Designing a nanobody against a PAS domain-containing protein from Fluviispira sanaruensis

Let's begin with an isoleucine. It sits on a loop of our target, a PAS domain-containing protein from Fluviispira sanaruensis, and offers a binder two things at once: a greasy side chain and a backbone open to hydrogen bonding. Nearby lie a helical face and a short, acidic strand.

Here is the target: MMDIIMILSNINNYFDFKEIHTLCPFGQNDMFSIVNILSEVLFASEGLKNFLGITDEEIIGKSSYDFTLQVENHEISETHGKLITEIGIVTKIKFRLIHKSGELFWVESTAKSFTQKNSEDTMFFCLMKQIHCF

And here is our starting nanobody: QVQLVETGGGLVQPGGSLRLSCAASGFDFSRTHIGWARQVPGKGLEWVSYILLFGYTLYQDSVKGRFTISRDNAKSTVYLQMNSLKPEDTAVYYCATASGFTRGVPRFDSWGQGTQVTVSS

Numbering runs sequentially along each chain, with no antibody scheme. Every structure and binding outcome you will meet is a computational estimate, and none has been measured.

That isoleucine is the target's Ile37. At the start, the binder's His33 hydrogen bonds to its backbone, while Phe101 rests against it and the target's Ile84. The binder's Phe54, Tyr56 and Leu58 lie along the helical face, and its Arg31 and Arg107 form salt bridges with the target's Asp66 and Asp121. Each candidate mutates the binder and is compared with the best design so far, which we'll call the reference.

1. We start with His33→Asn, Ala98→Ser and Arg103→Lys, and the candidate comes out ahead in the prediction. In CDR1, Asn33 keeps histidine's hydrogen bond to the target's Ile37 backbone and its contact with Leu38, but no longer nestles against Ile37. In CDR3, Ser98 grazes Leu38 as alanine did, and position 103 trades faint contacts with Ile87 and Thr122 for one with Glu120. Elsewhere, the binder's Leu52 reaches Ile84, Thr102 meets Glu120, and Tyr56 hydrogen bonds to Thr85. We can't divide the credit, and all three mutations enter the reference.

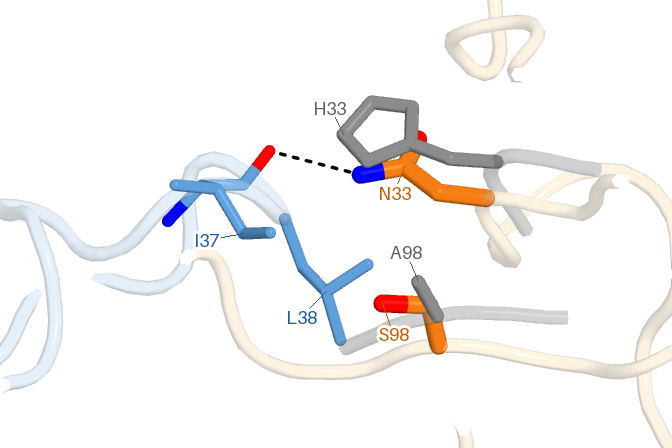
His33→Asn and Ala98→Ser beside the target's Ile37 and Leu38, with old side chains in gray, new ones in orange and target residues in blue. The close-ups each come from a single predicted structure, whose polar contacts are dashed; the text follows the consensus of the predictions, so the two can differ.

2. Now take Asn33→Leu, which ranks lower. Leucine lies against the target's Ile37 and Leu38, but its side chain cannot make asparagine's hydrogen bond. The binder also loses Phe54's contact with Ser77 and Tyr56's bond to Thr85. Even among greasy neighbors, a polar link to the backbone seems worth more than extra hydrophobic contact.

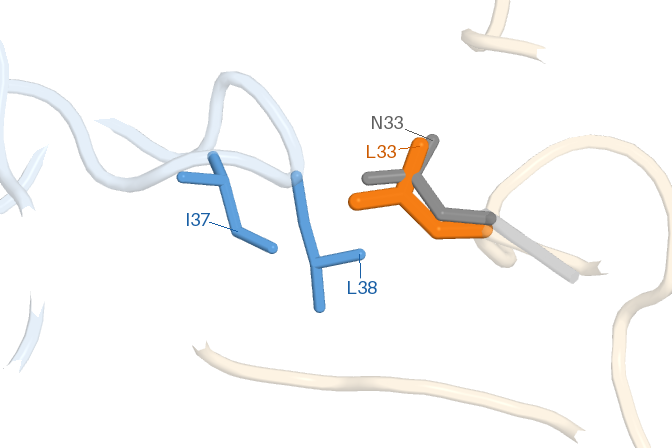
Asn33→Leu with the target's Ile37 and Leu38.

3. Gly104→Arg, in CDR3, is computed to be favorable. Glycine has no steady contact, whereas arginine lies against the target's loop residue Ile87, probably using the hydrocarbon stretch of its side chain. Tyr56's bond to Thr85 disappears here too, so a candidate can evidently advance without it. Arg104 joins the reference.

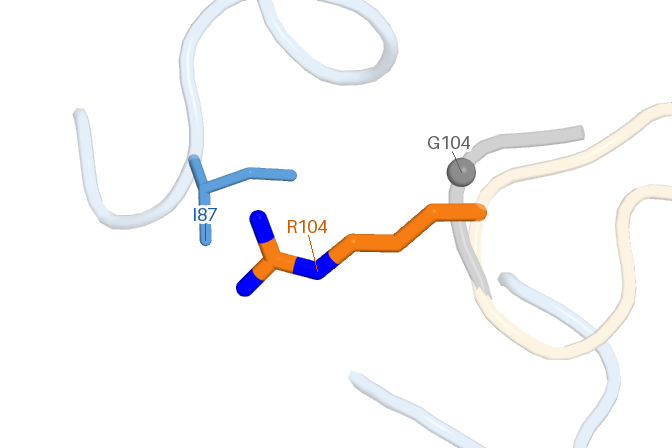
Gly104→Arg with the target's Ile87.

4. With Leu52→Lys, Ser98→Arg and Ser99→Tyr together, the prediction puts us far behind. In the reference, Leu52 in CDR2 touches the target's Ile84, and the two serines skim the loop around Leu38. The candidate cannot be placed reliably, so we have no new contacts to read. Charge beside a hydrophobic residue could be responsible, as could crowding at the loop.

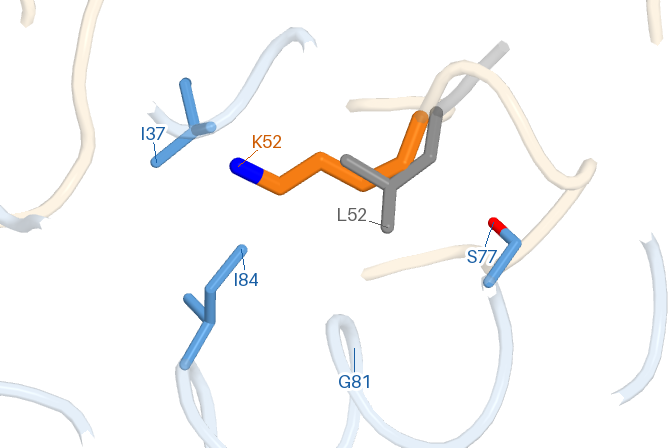
Leu52→Lys, laid onto the earlier design's pose, with the target's Ile37, Ser77, Gly81 and Ile84.

5. Next come Arg31→Tyr, Phe54→Leu and Ser98→Val, which rank far lower. Again the binding geometry is uncertain. Tyrosine cannot reproduce Arg31's salt bridge to the target's Asp66, leucine lacks the broad ring that Phe54 spreads over Tyr65, Asn73, His74 and Ser77, and valine adds branching near Leu38. Any of these might contribute.

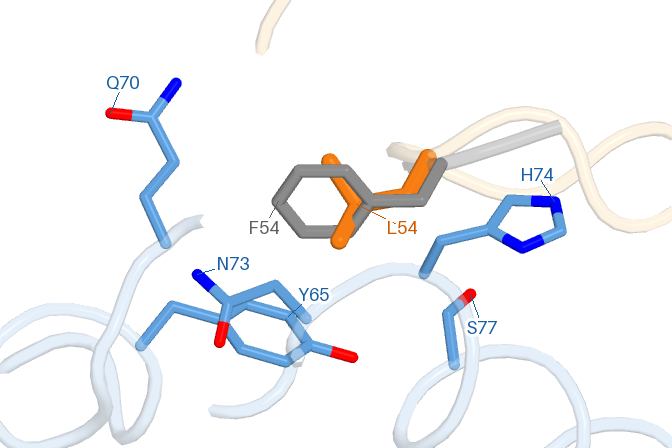
Phe54→Leu with the target's Tyr65, Gln70, Asn73, His74 and Ser77.

6. Leu58→Gly is computed to be strongly unfavorable. This CDR2 leucine covers the target's helical Ile84 and Thr85, and without it no dependable arrangement of the complex emerges. Since it is the only mutation, we can infer that the position matters, through its hydrophobic cover or because glycine loosens the backbone.

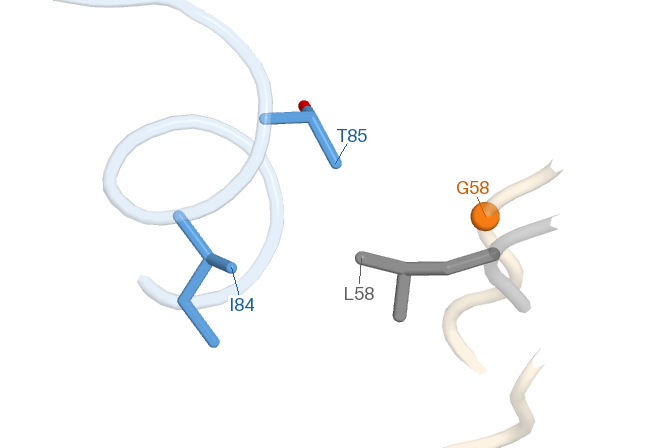
Leu58→Gly with the target's Ile84 and Thr85.

7. What about Ser98→Asp? It comes out far behind in the prediction. Serine brushes the target's Leu38, and aspartate only brushes Ile37 and Leu38. The binder's Arg104 gains hydrogen bonds to Ser113 and Thr122, but Leu52 leaves Ile84 and Thr102 loses a hydrogen bond to Asp121. Plausibly, a charge is costly beside this greasy loop and shifts CDR3.

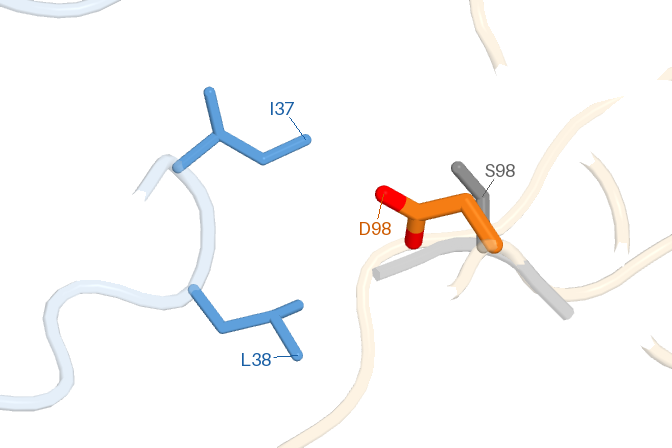
Ser98→Asp with the target's Ile37 and Leu38.

8. The candidate carrying Thr102→Val ranks higher. Threonine touches the target's Glu120 and hydrogen bonds to Asp121; valine, with a methyl replacing the hydroxyl, rests against both. So we give up a hydrogen bond and still gain, perhaps because an exposed bond adds little over what water supplies. Val102 goes into the reference.

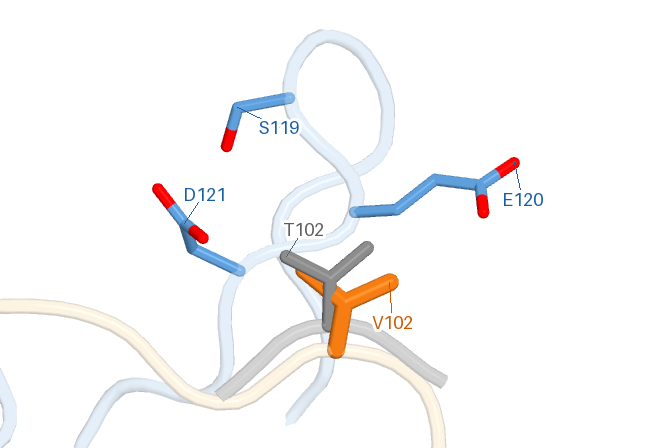
Thr102→Val with the target's Ser119, Glu120 and Asp121.

9. Phe54→Gly, in CDR2, is unfavorable by computation. The ring's contacts with the target's Tyr65, Asn73, His74 and Ser77 give way to a backbone hydrogen bond to His74. The binder's Tyr56 picks up Ser77, through close contact and a backbone hydrogen bond, but this apparently cannot replace the aromatic surface.

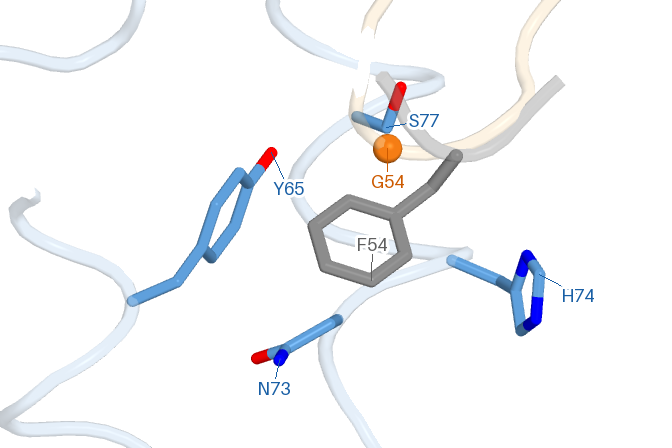
Phe54→Gly with the target's Tyr65, Asn73, His74 and Ser77.

10. Combine Asn33→Asp, Phe101→Trp and Arg104→Gly, and the design ranks much lower. Aspartate lacks asparagine's donor group, and the bond to the target's Ile37 backbone goes, along with the Leu38 contact. Gly104 gives up Ile87 and merely skims Ile84, while Trp101 keeps phenylalanine's contacts. Elsewhere, the binder's Ser99 leaves Leu38 and Leu58 gains Gly81. The contacts point toward positions 33 and 104, without proving either responsible.

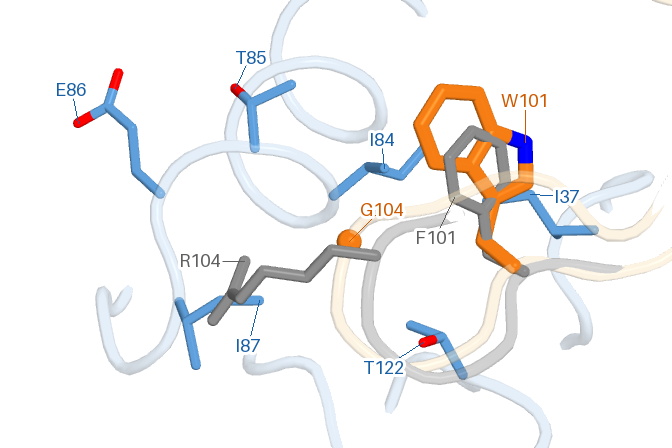
Phe101→Trp and Arg104→Gly with the target's Ile37, Ile84, Thr85, Glu86, Ile87 and Thr122.

11. Gly100→Val, Phe101→Leu and Val102→Pro, all in CDR3, leave the candidate well behind in the prediction, by a large margin. In the reference, Gly100 grazes the target's Ile37 and Asp121, Phe101 bridges Ile37 and Ile84 while its backbone bonds to Thr122, and Val102 meets Glu120 and Asp121. No trustworthy pose remains. Valine and proline both restrict the backbone and might upset that pairing, though the lost ring could matter too.

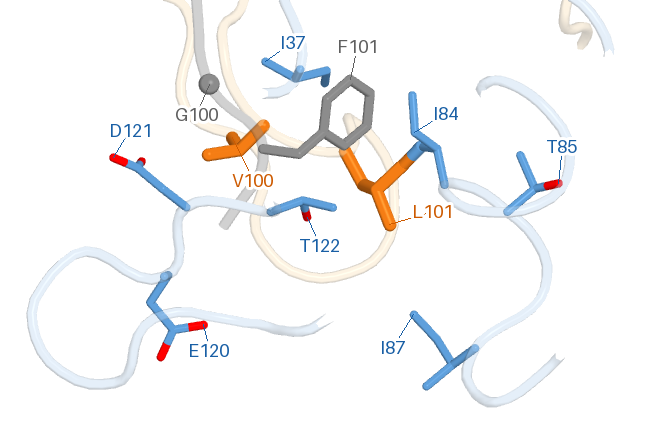
Phe101→Leu and Gly100→Val with the target's Ile37, Ile84, Thr85, Ile87, Glu120, Asp121 and Thr122.

12. For Leu53→Val in CDR2, the computed effect is unfavorable. Leucine spans the target's Leu38 and Tyr65, while valine only just reaches Tyr65. Both are hydrophobic, so the difference is probably reach.

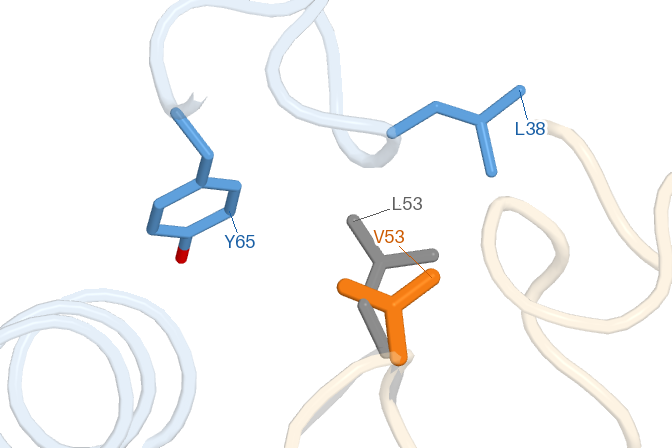
Leu53→Val with the target's Leu38 and Tyr65.

13. Phe101→Trp on its own ranks about level with the reference. Either ring contacts the target's Ile37 and Ile84, and the backbone bonds to Thr122 persist. There appears to be room for a larger aromatic but no reward, and Phe101 stays. This also suggests that candidate 10 suffers mainly from its other mutations.

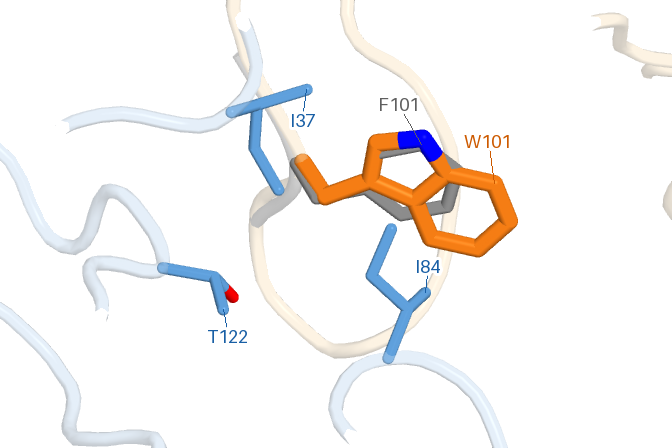
Phe101→Trp with the target's Ile37, Ile84 and Thr122.

14. Thr57→Gly leaves the prediction essentially unchanged. Neither residue touches the target steadily, although the binder's Leu58 gains a contact with Gly81. This CDR2 side chain seems to contribute little, and the reference keeps its threonine.

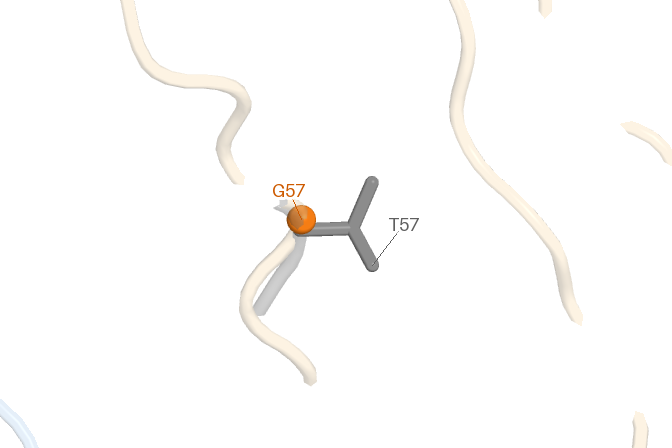
Thr57→Gly, with no target residue close enough to be drawn.

15. Tyr50→Gly, also in CDR2, ranks far lower. Tyrosine makes only glancing contact with the target's Ile37, glycine makes no steady contact, and the binder's Ser99 loses Leu38. Those small changes don't explain so large a drop; the ring may support the binder's own loops.

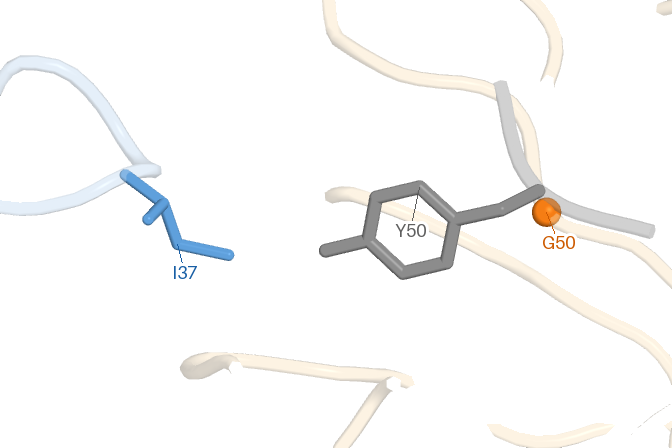
Tyr50→Gly with the target's Ile37.

The best design overall is therefore candidate 8, carrying His33→Asn, Ala98→Ser, Thr102→Val, Arg103→Lys and Gly104→Arg. It comes out far ahead of the start in the prediction, with a confidently modelled interface.

Here is its sequence: QVQLVETGGGLVQPGGSLRLSCAASGFDFSRTNIGWARQVPGKGLEWVSYILLFGYTLYQDSVKGRFTISRDNAKSTVYLQMNSLKPEDTAVYYCATSSGFVKRVPRFDSWGQGTQVTVSS

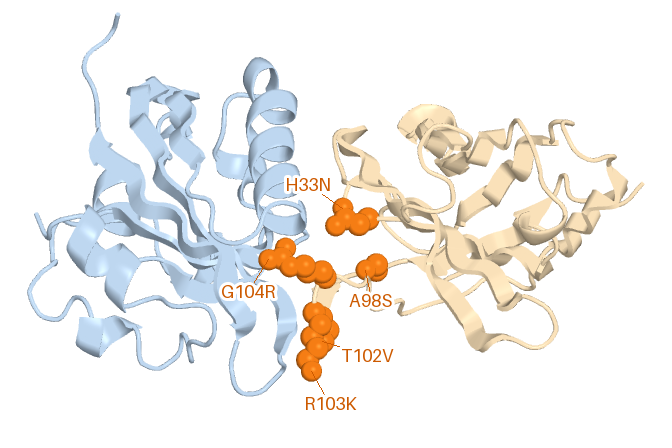
The whole final complex, with the target pale blue, the binder pale orange and side chains that differ from the start as orange spheres.

So what does this target want? At its Ile37 loop, the predictions favor a hydrogen bond donor such as asparagine at binder position 33, and a small, uncharged residue at 98. Along its helical face, they favor hydrophobic side chains with enough reach: Leu53 and Phe54 around Tyr65, and Leu58 near Thr85. In CDR3, they favor an aromatic at 101 between Ile37 and Ile84, with its backbone bonded to Thr122, then valine at 102 against the acidic strand and arginine at 104 against Ile87. The binder's salt bridges from Arg31 and Arg107 and its contacts from Leu52 and Tyr56 persist, though none is tested alone. The predictions argue against leucine at 33, aspartate at 98 and shortening Leu53, and against stripping Phe54, Leu58 or even the lightly engaged Tyr50 down to glycine.